# Reading a nanobody interface, mutation by mutation

The target is a putative pre-16S rRNA nuclease from a candidate division WOR-3 bacterium: MIPHCWEHTILPMKKERFGRVLAVDYGKKRVGLAWSDEMRLVVTPLKAFDNDETLMQRLISLIKENNVTEVVFGIPIRMSGEEGEIAEEIREFAHELSKRVPGVVVDFFDESLTSKDAETLFRAKHGRHPVGKKDKYLVDSYSAAILLEEFLRRDEDF

The starting binder is a nanobody: QVQLVESGGGLVQAGGTLKLSCAASGSTAGINVMAWYRQAPGKQRELVASINSGGRTKYADSVKGRFTISKDNAENTLYLRMNSLKPEDTAVYYCKALEDDYDSYAAYWGQGTQVTVSS

Structure prediction before any mutation:
Amino acid sequence: MIPHCWEHTILPMKKERFGRVLAVDYGKKRVGLAWSDEMRLVVTPLKAFDNDETLMQRLISLIKENNVTEVVFGIPIRMSGEEGEIAEEIREFAHELSKRVPGVVVDFFDESLTSKDAETLFRAKHGRHPVGKKDKYLVDSYSAAILLEEFLRRDEDF
Amino acid sequence: QVQLVESGGGLVQAGGTLKLSCAASGSTAGINVMAWYRQAPGKQRELVASINSGGRTKYADSVKGRFTISKDNAENTLYLRMNSLKPEDTAVYYCKALEDDYDSYAAYWGQGTQVTVSS
């Protein structure tokens, strides 16, 4: 067996990417949102949207008006590797979105890869547990921000 | 409301150096990213470099090692030091400030300053 180390000659060159990344934590009642700046340097949690019939159009407007070039959906995958009904709903929604915003990359990120908890972040930032509707929207926004930070971190490591 | 005014552009020979400034005034406390863009004739505006409030920077590959972005927090002024200038760096350079927050987001642009690099 011939030992050889190709790590530093085979590693893929990281391609330069610009434009905002919008992270979407898609839930049945609400959709958590966060995005990056155009150089993908800072992540900002955004106010969550209700998951109602206005959602698709509101997302399209947000994307087109703010130079969003990539959308990443959090997708819950069971430990067995199987996807449930919500994951199929997410994929259907993302597919329709991709048709409405051609030229925008639509991606998925396995939520099991995140190491942080949005409620823990809420407690650290506010010194209390989340209660009521306004706090639930904030927790959803933090969940999307955590998702996006992990997504960008994986790209940066390449 | 934020106003951005660029200065420092001009004509320079290839291999030369210029330092661009962008003075920010108004309600600047909410700015979390500032950036330089450029637009050459007949081309799309492109991102050159950015800096966040903590001093982290990123650069387009075309300018890495030649350009340096920095910010003077006391003067609220963004800088771009451009070394080893090439004719392909000829463009109008624009300053941008980004004010992203949970329930509001705004971008502000300067009017631009011309940089011309002669061969």

Numbering runs sequentially along each chain, without an antibody scheme. The site centres on a target loop bearing acidic Asp37 and Glu38 beside hydrophobic Met39, Leu41 and Val42. The binder's CDR1, CDR2 and framework meet this loop, while CDR3 also reaches target Arg20, Trp35, Leu46, Lys47 and Asn66.

All structures and binding effects here are computed, and only experiments could confirm them. Each round mutates the best binder so far, the incumbent, and is judged against it.

## Round 1: p.Ala107Tyr

What does p.Ala107Tyr do in CDR3? It is expected to hurt badly. The alanine has no steady contact with the target, and with tyrosine the binder cannot be placed reliably. The contacts offer no explanation, and the starting design stays.

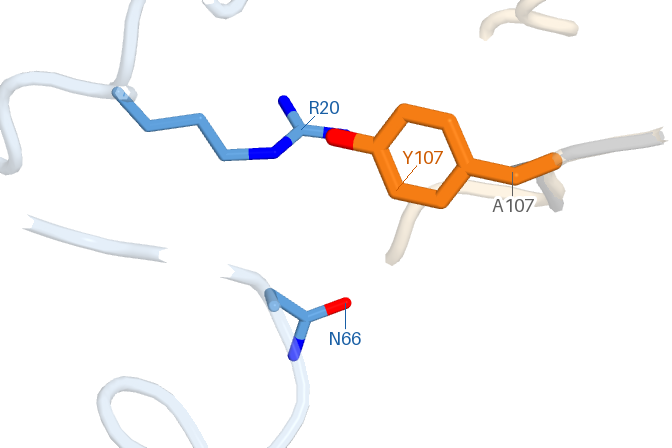
Here p.Ala107Tyr is overlaid on the earlier pose near target Arg20 and Asn66, with the old side chain gray, the new one orange and target residues blue. In every panel, a dashed line is a polar contact in that particular model; the description keeps to bonds found in a majority of the models.

## Round 2: p.Asn32Tyr, p.Val33Pro, p.Tyr102Lys

How do p.Asn32Tyr and p.Val33Pro in CDR1 fare with p.Tyr102Lys in CDR3? The set is expected to hurt severely and is dropped. In the incumbent, Asn32 grazes target Val42 and Thr44, while Val33 rests against target Asp37 and Val42. Binder Tyr102 lies against target Leu46, Lys47, Leu138 and Ser141, sharing a backbone hydrogen bond with Lys47. The variant has no dependable pose. Losing the ring may matter, but so may proline's backbone restriction.

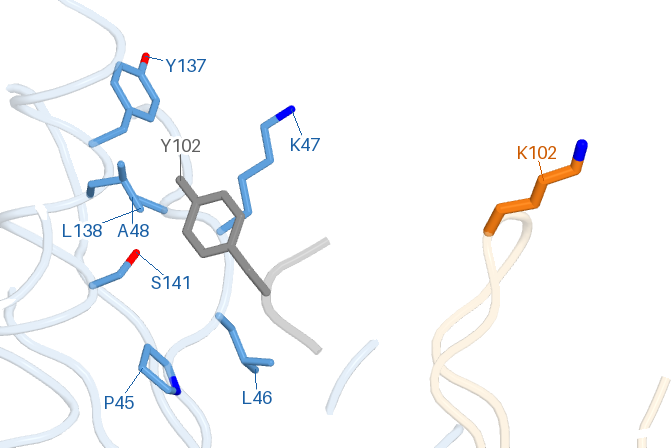
An overlay on the earlier pose shows p.Tyr102Lys among target Leu46, Lys47, Leu138 and Ser141.

## Round 3: p.Ile51Leu, p.Arg56Leu, p.Leu98Glu

What follows from p.Ile51Leu and p.Arg56Leu in CDR2, plus p.Leu98Glu in CDR3? Together they are expected to hurt greatly, so the incumbent stands. Binder Ile51 brushes target Leu41, binder Arg56 leans on it, and binder Leu98 meets target Asp37. The mutant's placement is uncertain. Glutamate beside an aspartate suggests repulsion, though this round cannot assign blame.

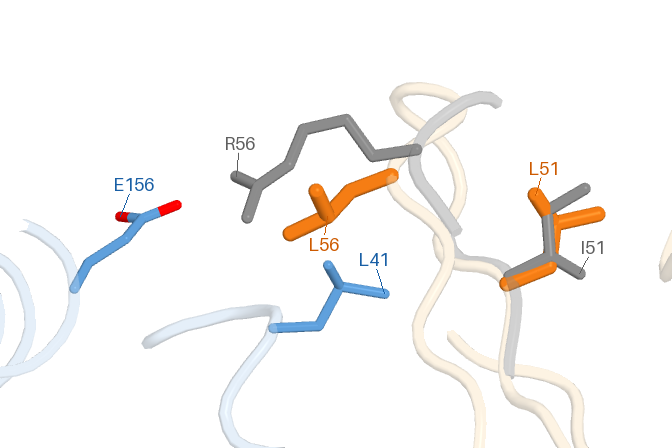
The mutations p.Arg56Leu and p.Ile51Leu are overlaid on the earlier pose, with target Leu41 and Glu156.

## Round 4: p.Thr57Asn

Does p.Thr57Asn in CDR2 matter? It is expected to help, and becomes the incumbent. Threonine has no steady partner, and asparagine only skims target Leu41. So faint a contact hardly explains the gain; an effect on the shape of CDR2 is one possibility.

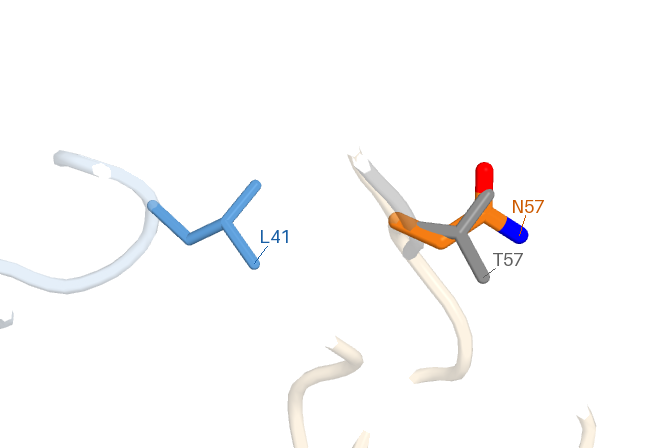
This close-up shows p.Thr57Asn with target Leu41.

## Round 5: p.Val33Ile, p.Ser50Gly

What about p.Val33Ile in CDR1 with p.Ser50Gly in CDR2? The pair is expected to hurt and is set aside. Isoleucine keeps valine's contacts with target Asp37 and Val42, but where serine rests on target Met39, glycine only grazes it and Leu41. Removing the side chain may leave a gap.

Neighbours shift too. Binder Asn52 leaves target Val42 and hydrogen-bonds to the backbone of target Leu41, while binder Arg56 moves its bond from there to target Arg40. At target Glu16, binder Lys58 gains contact and binder Asp61 loses a backbone hydrogen bond.

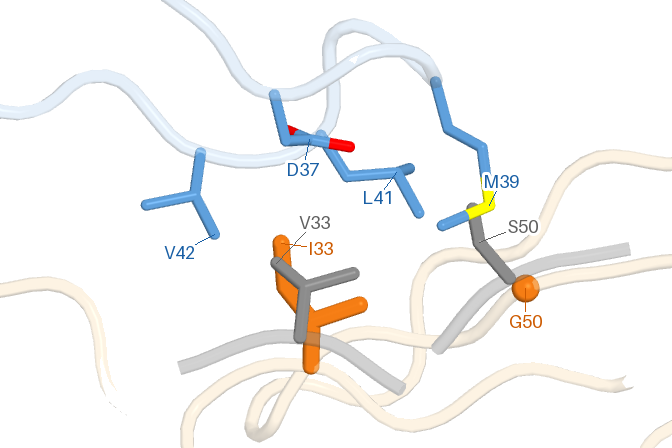
The mutations p.Val33Ile and p.Ser50Gly appear with target Asp37, Met39, Leu41 and Val42.

## Round 6: p.Leu98Glu

What does p.Leu98Glu do alone? It is expected to hurt sharply and is discarded. Leucine's contact with target Asp37 gives way to a complex with no trustworthy arrangement. Negative charge beside target Asp37 and Glu38 is the likely trouble, and this mutation could by itself account for round 3.

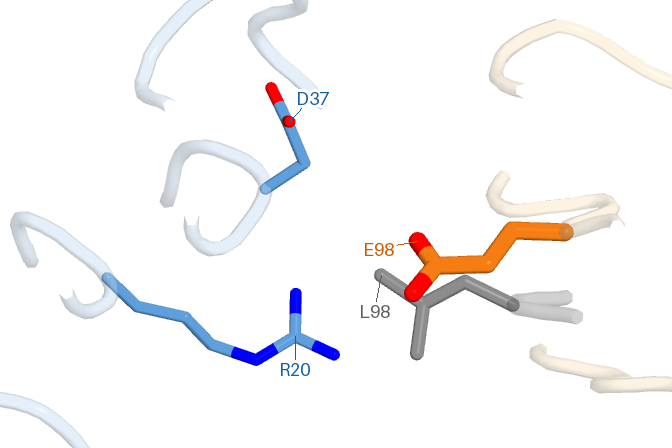
Target Arg20 and Asp37 are drawn with p.Leu98Glu.

## Round 7: p.Asn57Thr, p.Tyr102Trp

Where do p.Asn57Thr and p.Tyr102Trp lead? They are expected to hurt considerably, and neither is kept. The first undoes round 4, replacing the asparagine that skims target Leu41. The second enlarges the ring lying against target Leu46 and Leu138. No reliable pose emerges. Since the starting design docks with Thr57, suspicion falls on the tryptophan.

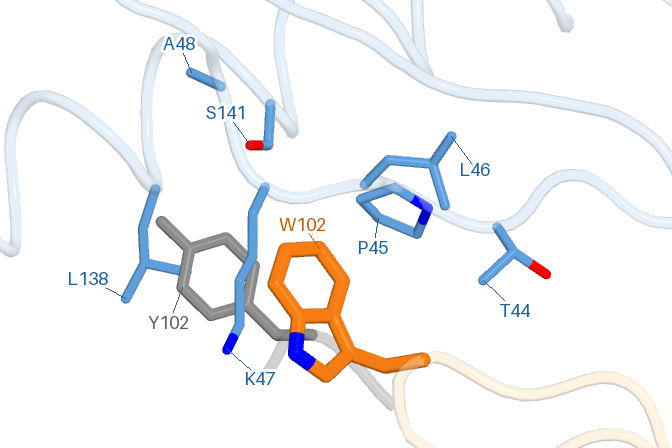
Here p.Tyr102Trp is shown with target Thr44 through Ala48, Leu138 and Ser141.

## Round 8: p.Asn52Val, p.Ala107Tyr

What happens when p.Asn52Val in CDR2 accompanies p.Ala107Tyr? The combination is expected to help and takes over as incumbent. Asparagine touches target Val42, whereas valine meets both Leu41 and Val42, a natural hydrophobic match. Binder Val33 loses contact with target Val42, and binder Arg56 stops leaning on target Leu41.

Where alanine offers nothing, binder Tyr107 lies against target Arg20 and hydrogen-bonds to it and to target Asn66. This is the mutation from round 1, now alongside binder Val52 and Asn57. Its effect apparently depends on context, and neither new residue earns sole credit.

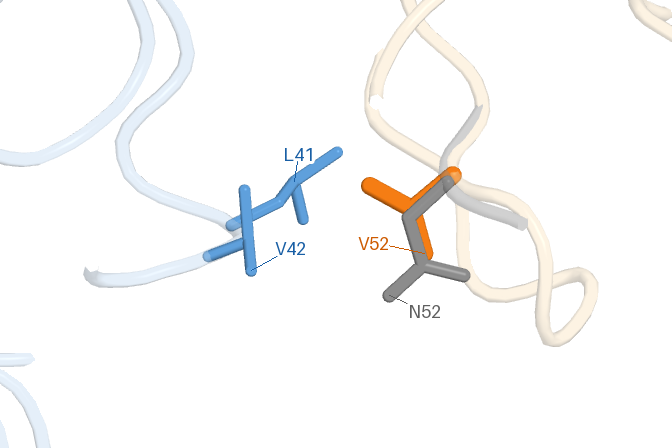
The view shows p.Asn52Val beside target Leu41 and Val42.

## Round 9: p.Tyr102Trp

How does this incumbent respond to p.Tyr102Trp alone? The mutation is expected to hurt heavily and is rejected. Tyrosine fits against target Leu46, Lys47, Leu138 and Ser141, with its backbone bonded to Lys47; tryptophan leaves the docking unresolved. Being aromatic is evidently insufficient, and the site may require tyrosine's particular shape.

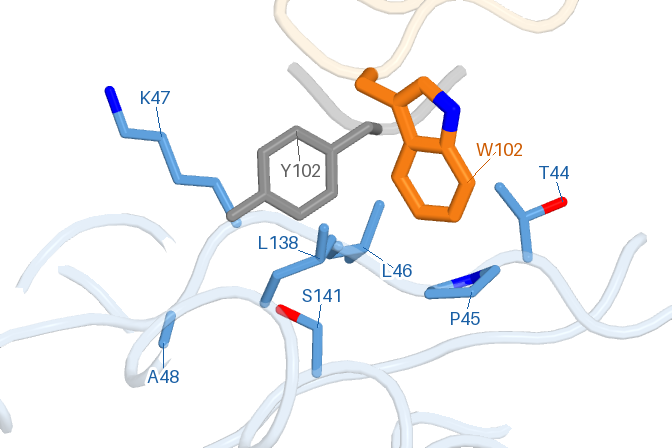
Laid onto the earlier pose, p.Tyr102Trp is seen with target Thr44 through Ala48, Leu138 and Ser141.

## Round 10: p.Leu98Asn

What comes of p.Leu98Asn? It is expected to help and is carried forward. Leucine now sits against target Arg20 and Asp37, whereas asparagine hydrogen-bonds to target Glu38. A neutral amide can donate a hydrogen bond to an acid without adding negative charge, which plausibly separates it from glutamate. The gain comes although binder Tyr37 loses its bond to target Glu38, and binder Asp100 loses its bond and contact with target Trp35.

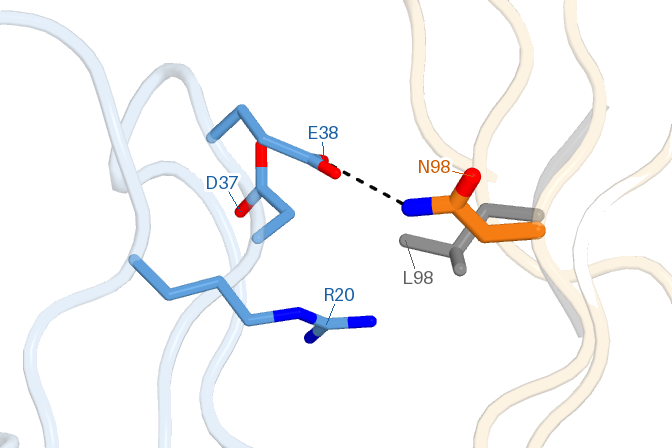
Target Arg20, Asp37 and Glu38 accompany p.Leu98Asn.

## Round 11: p.Ser50Leu, p.Tyr59His, p.Tyr105His

How do p.Ser50Leu and p.Tyr59His in CDR2 combine with p.Tyr105His in CDR3? The trio is expected to help, giving a new incumbent. Leucine extends serine's contact with target Met39 to Asp37 and Glu38, perhaps filling space along the loop. Binder His59, like the tyrosine, only brushes target Glu16 and Met39.

Binder His105 gives up tyrosine's contact with target Leu62, stays against target Trp35 and Asn66, and adds a hydrogen bond to Asn66. Meanwhile, binder Asp100 leaves target Thr44. Positions 50 and 105 both offer plausible explanations, but neither is tested alone.

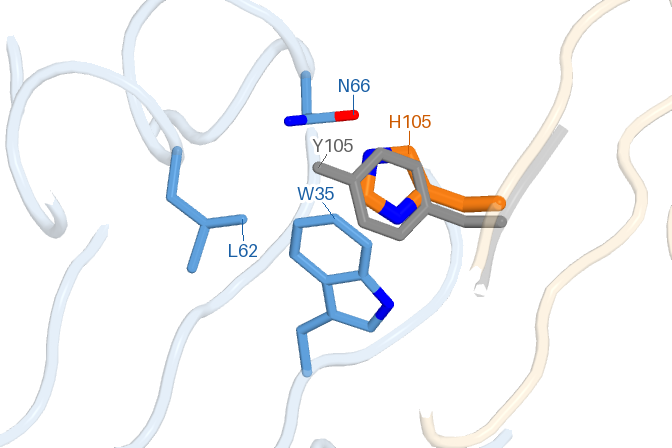
Here p.Tyr105His appears with target Trp35, Leu62 and Asn66.

## Round 12: p.Leu50Asn, p.Lys58Val, p.His105Asn

What is the effect of p.Leu50Asn, p.Lys58Val and p.His105Asn? They are expected to hurt markedly, leaving the incumbent in place. Binder Asn50 hydrogen-bonds to target Asp37 and still touches Met39, but lacks leucine's close fit against Asp37 and Glu38. In CDR2, Val58 keeps lysine's contacts with target Met39 and Leu41. Binder Asn105 retains target Trp35 and the bond to Asn66, though it no longer nestles against Asn66. Binder Asp100 regains target Thr44. All three side chains shrink, suggesting that hydrogen bonds do not make up for lost surface.

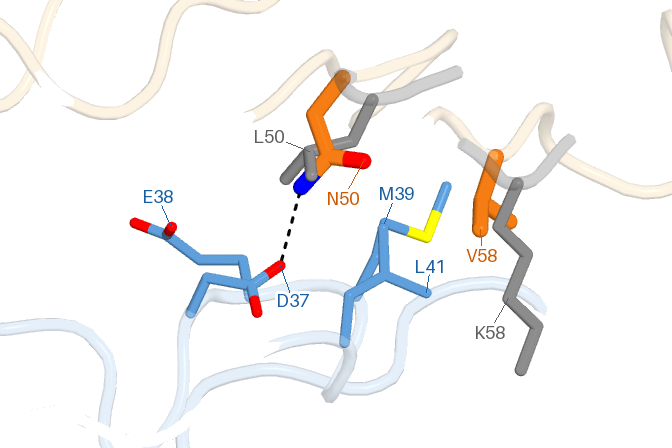
The mutations p.Leu50Asn and p.Lys58Val are drawn with target Asp37, Glu38, Met39 and Leu41.

## Round 13: p.Leu50Phe, p.Lys58Ser, p.Tyr102Val

And p.Leu50Phe with p.Lys58Ser and p.Tyr102Val? These are expected to hurt badly, and all are dropped. They put a rigid ring where leucine meets target Asp37 through Met39, shorten the lysine covering target Met39 and Leu41, and remove the ring against target Leu46 and Leu138. The binder finds no credible position, and any of the three could contribute.

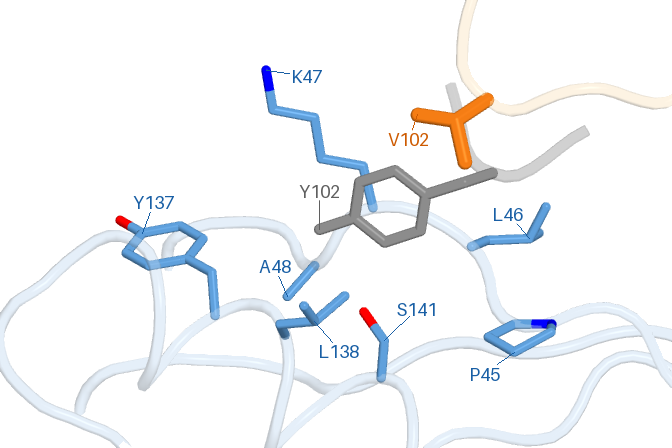
An overlay on the earlier pose places p.Tyr102Val among target Leu46, Lys47, Tyr137 and Leu138.

## Round 14: p.Arg56Trp, p.Lys96His, p.Asp101Leu

How does p.Arg56Trp fare with p.Lys96His and p.Asp101Leu in CDR3? The set is expected to hurt severely and goes no further. In the incumbent, Arg56 rests on target Leu41 and bonds to its backbone, Lys96 forms a salt bridge with target Glu38, and Asp101 grazes target Thr44 through Leu46. The variant's pose is unreliable. Histidine, shorter and mostly neutral, would struggle to keep the salt bridge, although its share of the damage is unknown.

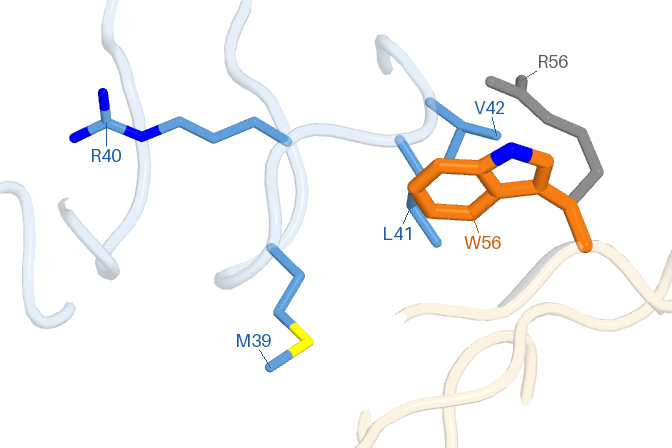
Overlaid on the earlier pose, p.Arg56Trp is shown with target Met39 through Val42.

## Round 15: p.Leu50Phe, p.Tyr102Thr

What do p.Leu50Phe and p.Tyr102Thr do together? They are expected to hurt greatly, and the incumbent remains. Leucine's fit along target Asp37 through Met39 and tyrosine's against target Leu46, Lys47 and Leu138 give way to uncertain docking. Threonine may be too small, like valine, but both come with binder Phe50, which could itself crowd the loop.

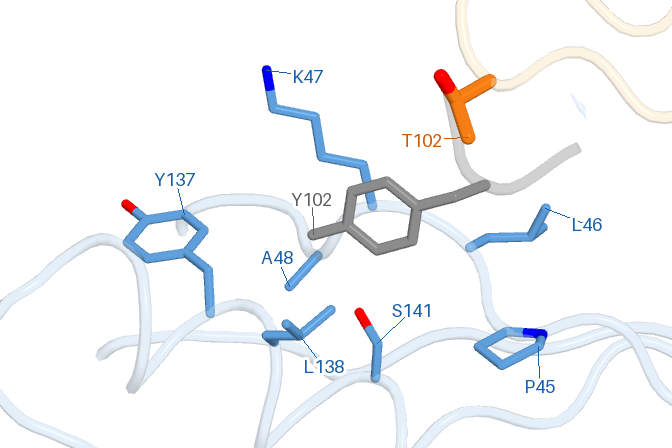
Here p.Tyr102Thr is laid onto the earlier pose beside target Leu46, Lys47, Tyr137 and Leu138.

## Round 16: p.Asn57Ser, p.Tyr107Asp

What results from p.Asn57Ser and p.Tyr107Asp? The pair is expected to hurt and is not adopted. Serine skims target Leu41 just as asparagine does. Aspartate only grazes target Arg20, losing tyrosine's hydrogen bonds and close contact with both Arg20 and Asn66. Opposite charge probably achieves little without enough reach.

Elsewhere, binder Asn98 loses its bond to target Glu38 as binder Tyr37 regains one. Binder His105 loosens against target Asn66, and binder Asp100 returns to target Thr44.

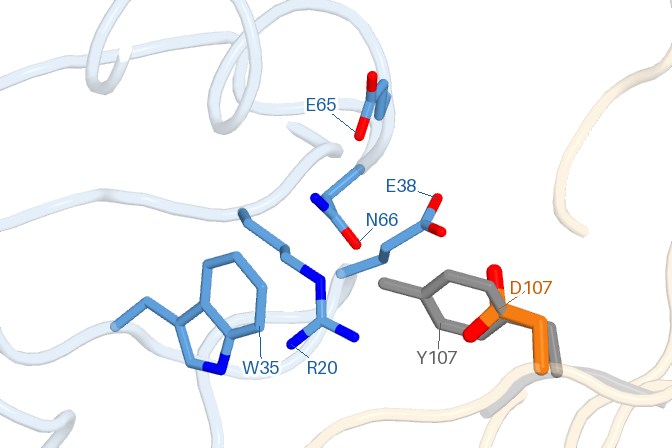
Target Arg20, Trp35, Glu38, Glu65 and Asn66 are shown with p.Tyr107Asp.

## Round 17: p.Asp103Ser

Does p.Asp103Ser in CDR3 change the picture? It is expected to make little difference, so the incumbent stays. Aspartate only brushes target Lys47, serine has no steady partner, and binder Tyr102 picks up target Pro45. The charge here appears to contribute little.

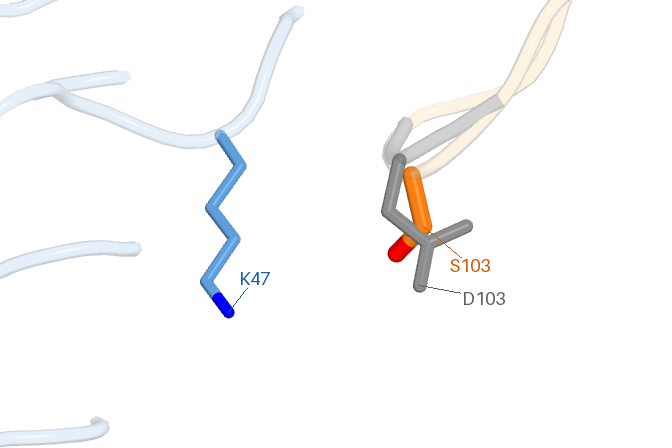
This close-up shows p.Asp103Ser with target Lys47.

## The resulting design

The best design comes from round 11: QVQLVESGGGLVQAGGTLKLSCAASGSTAGINVMAWYRQAPGKQRELVALIVSGGRNKHADSVKGRFTISKDNAENTLYLRMNSLKPEDTAVYYCKANEDDYDSHAYYWGQGTQVTVSS

It carries p.Ser50Leu, p.Asn52Val, p.Thr57Asn, p.Tyr59His, p.Leu98Asn, p.Tyr105His and p.Ala107Tyr. It is predicted to bind far better than the start, with a confidently modelled interface.

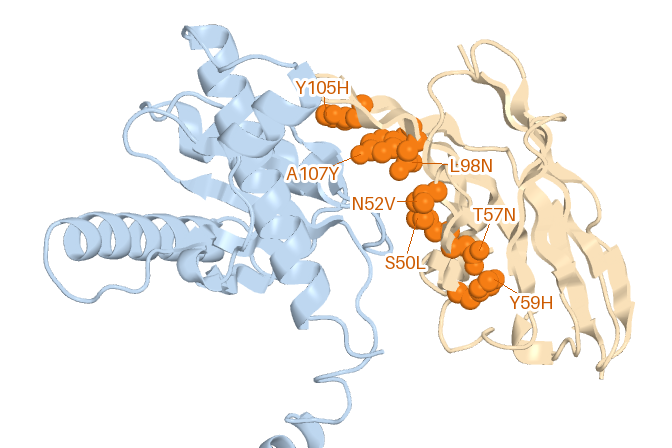
The whole final complex shows the target in pale blue, the binder in pale orange and side chains differing from the start as orange spheres.

## What this target wants

Along the target's loop from Asp37 to Val42, the predictions favor moderately sized hydrophobic side chains, as in binder Leu50 and Val52. Binder Val33, framework Leu47 and the long Arg56 and Lys58 complete that cover. Facing target Glu38, they favor positive Lys96 and a neutral hydrogen-bond donor, Asn98.

Further along CDR3, they favor tyrosine at 102, against target Leu46, Lys47 and Leu138, since every variant replacing it fares far worse. Binder Asp100 pairs with target Arg20, while the hydrogen-bonding rings of binder His105 and Tyr107 together engage target Trp35, Asn66 and Arg20. Tyr107 is favored only in designs that also carry Val52 and Asn57, the latter preferred to threonine for unclear reasons.

The clearest things to avoid in the binder are glutamate at 98 and tryptophan at 102. Combined mutations also argue, less directly, against glycine, asparagine or phenylalanine at 50, and against shrinking the side chains at 58, 105 and 107.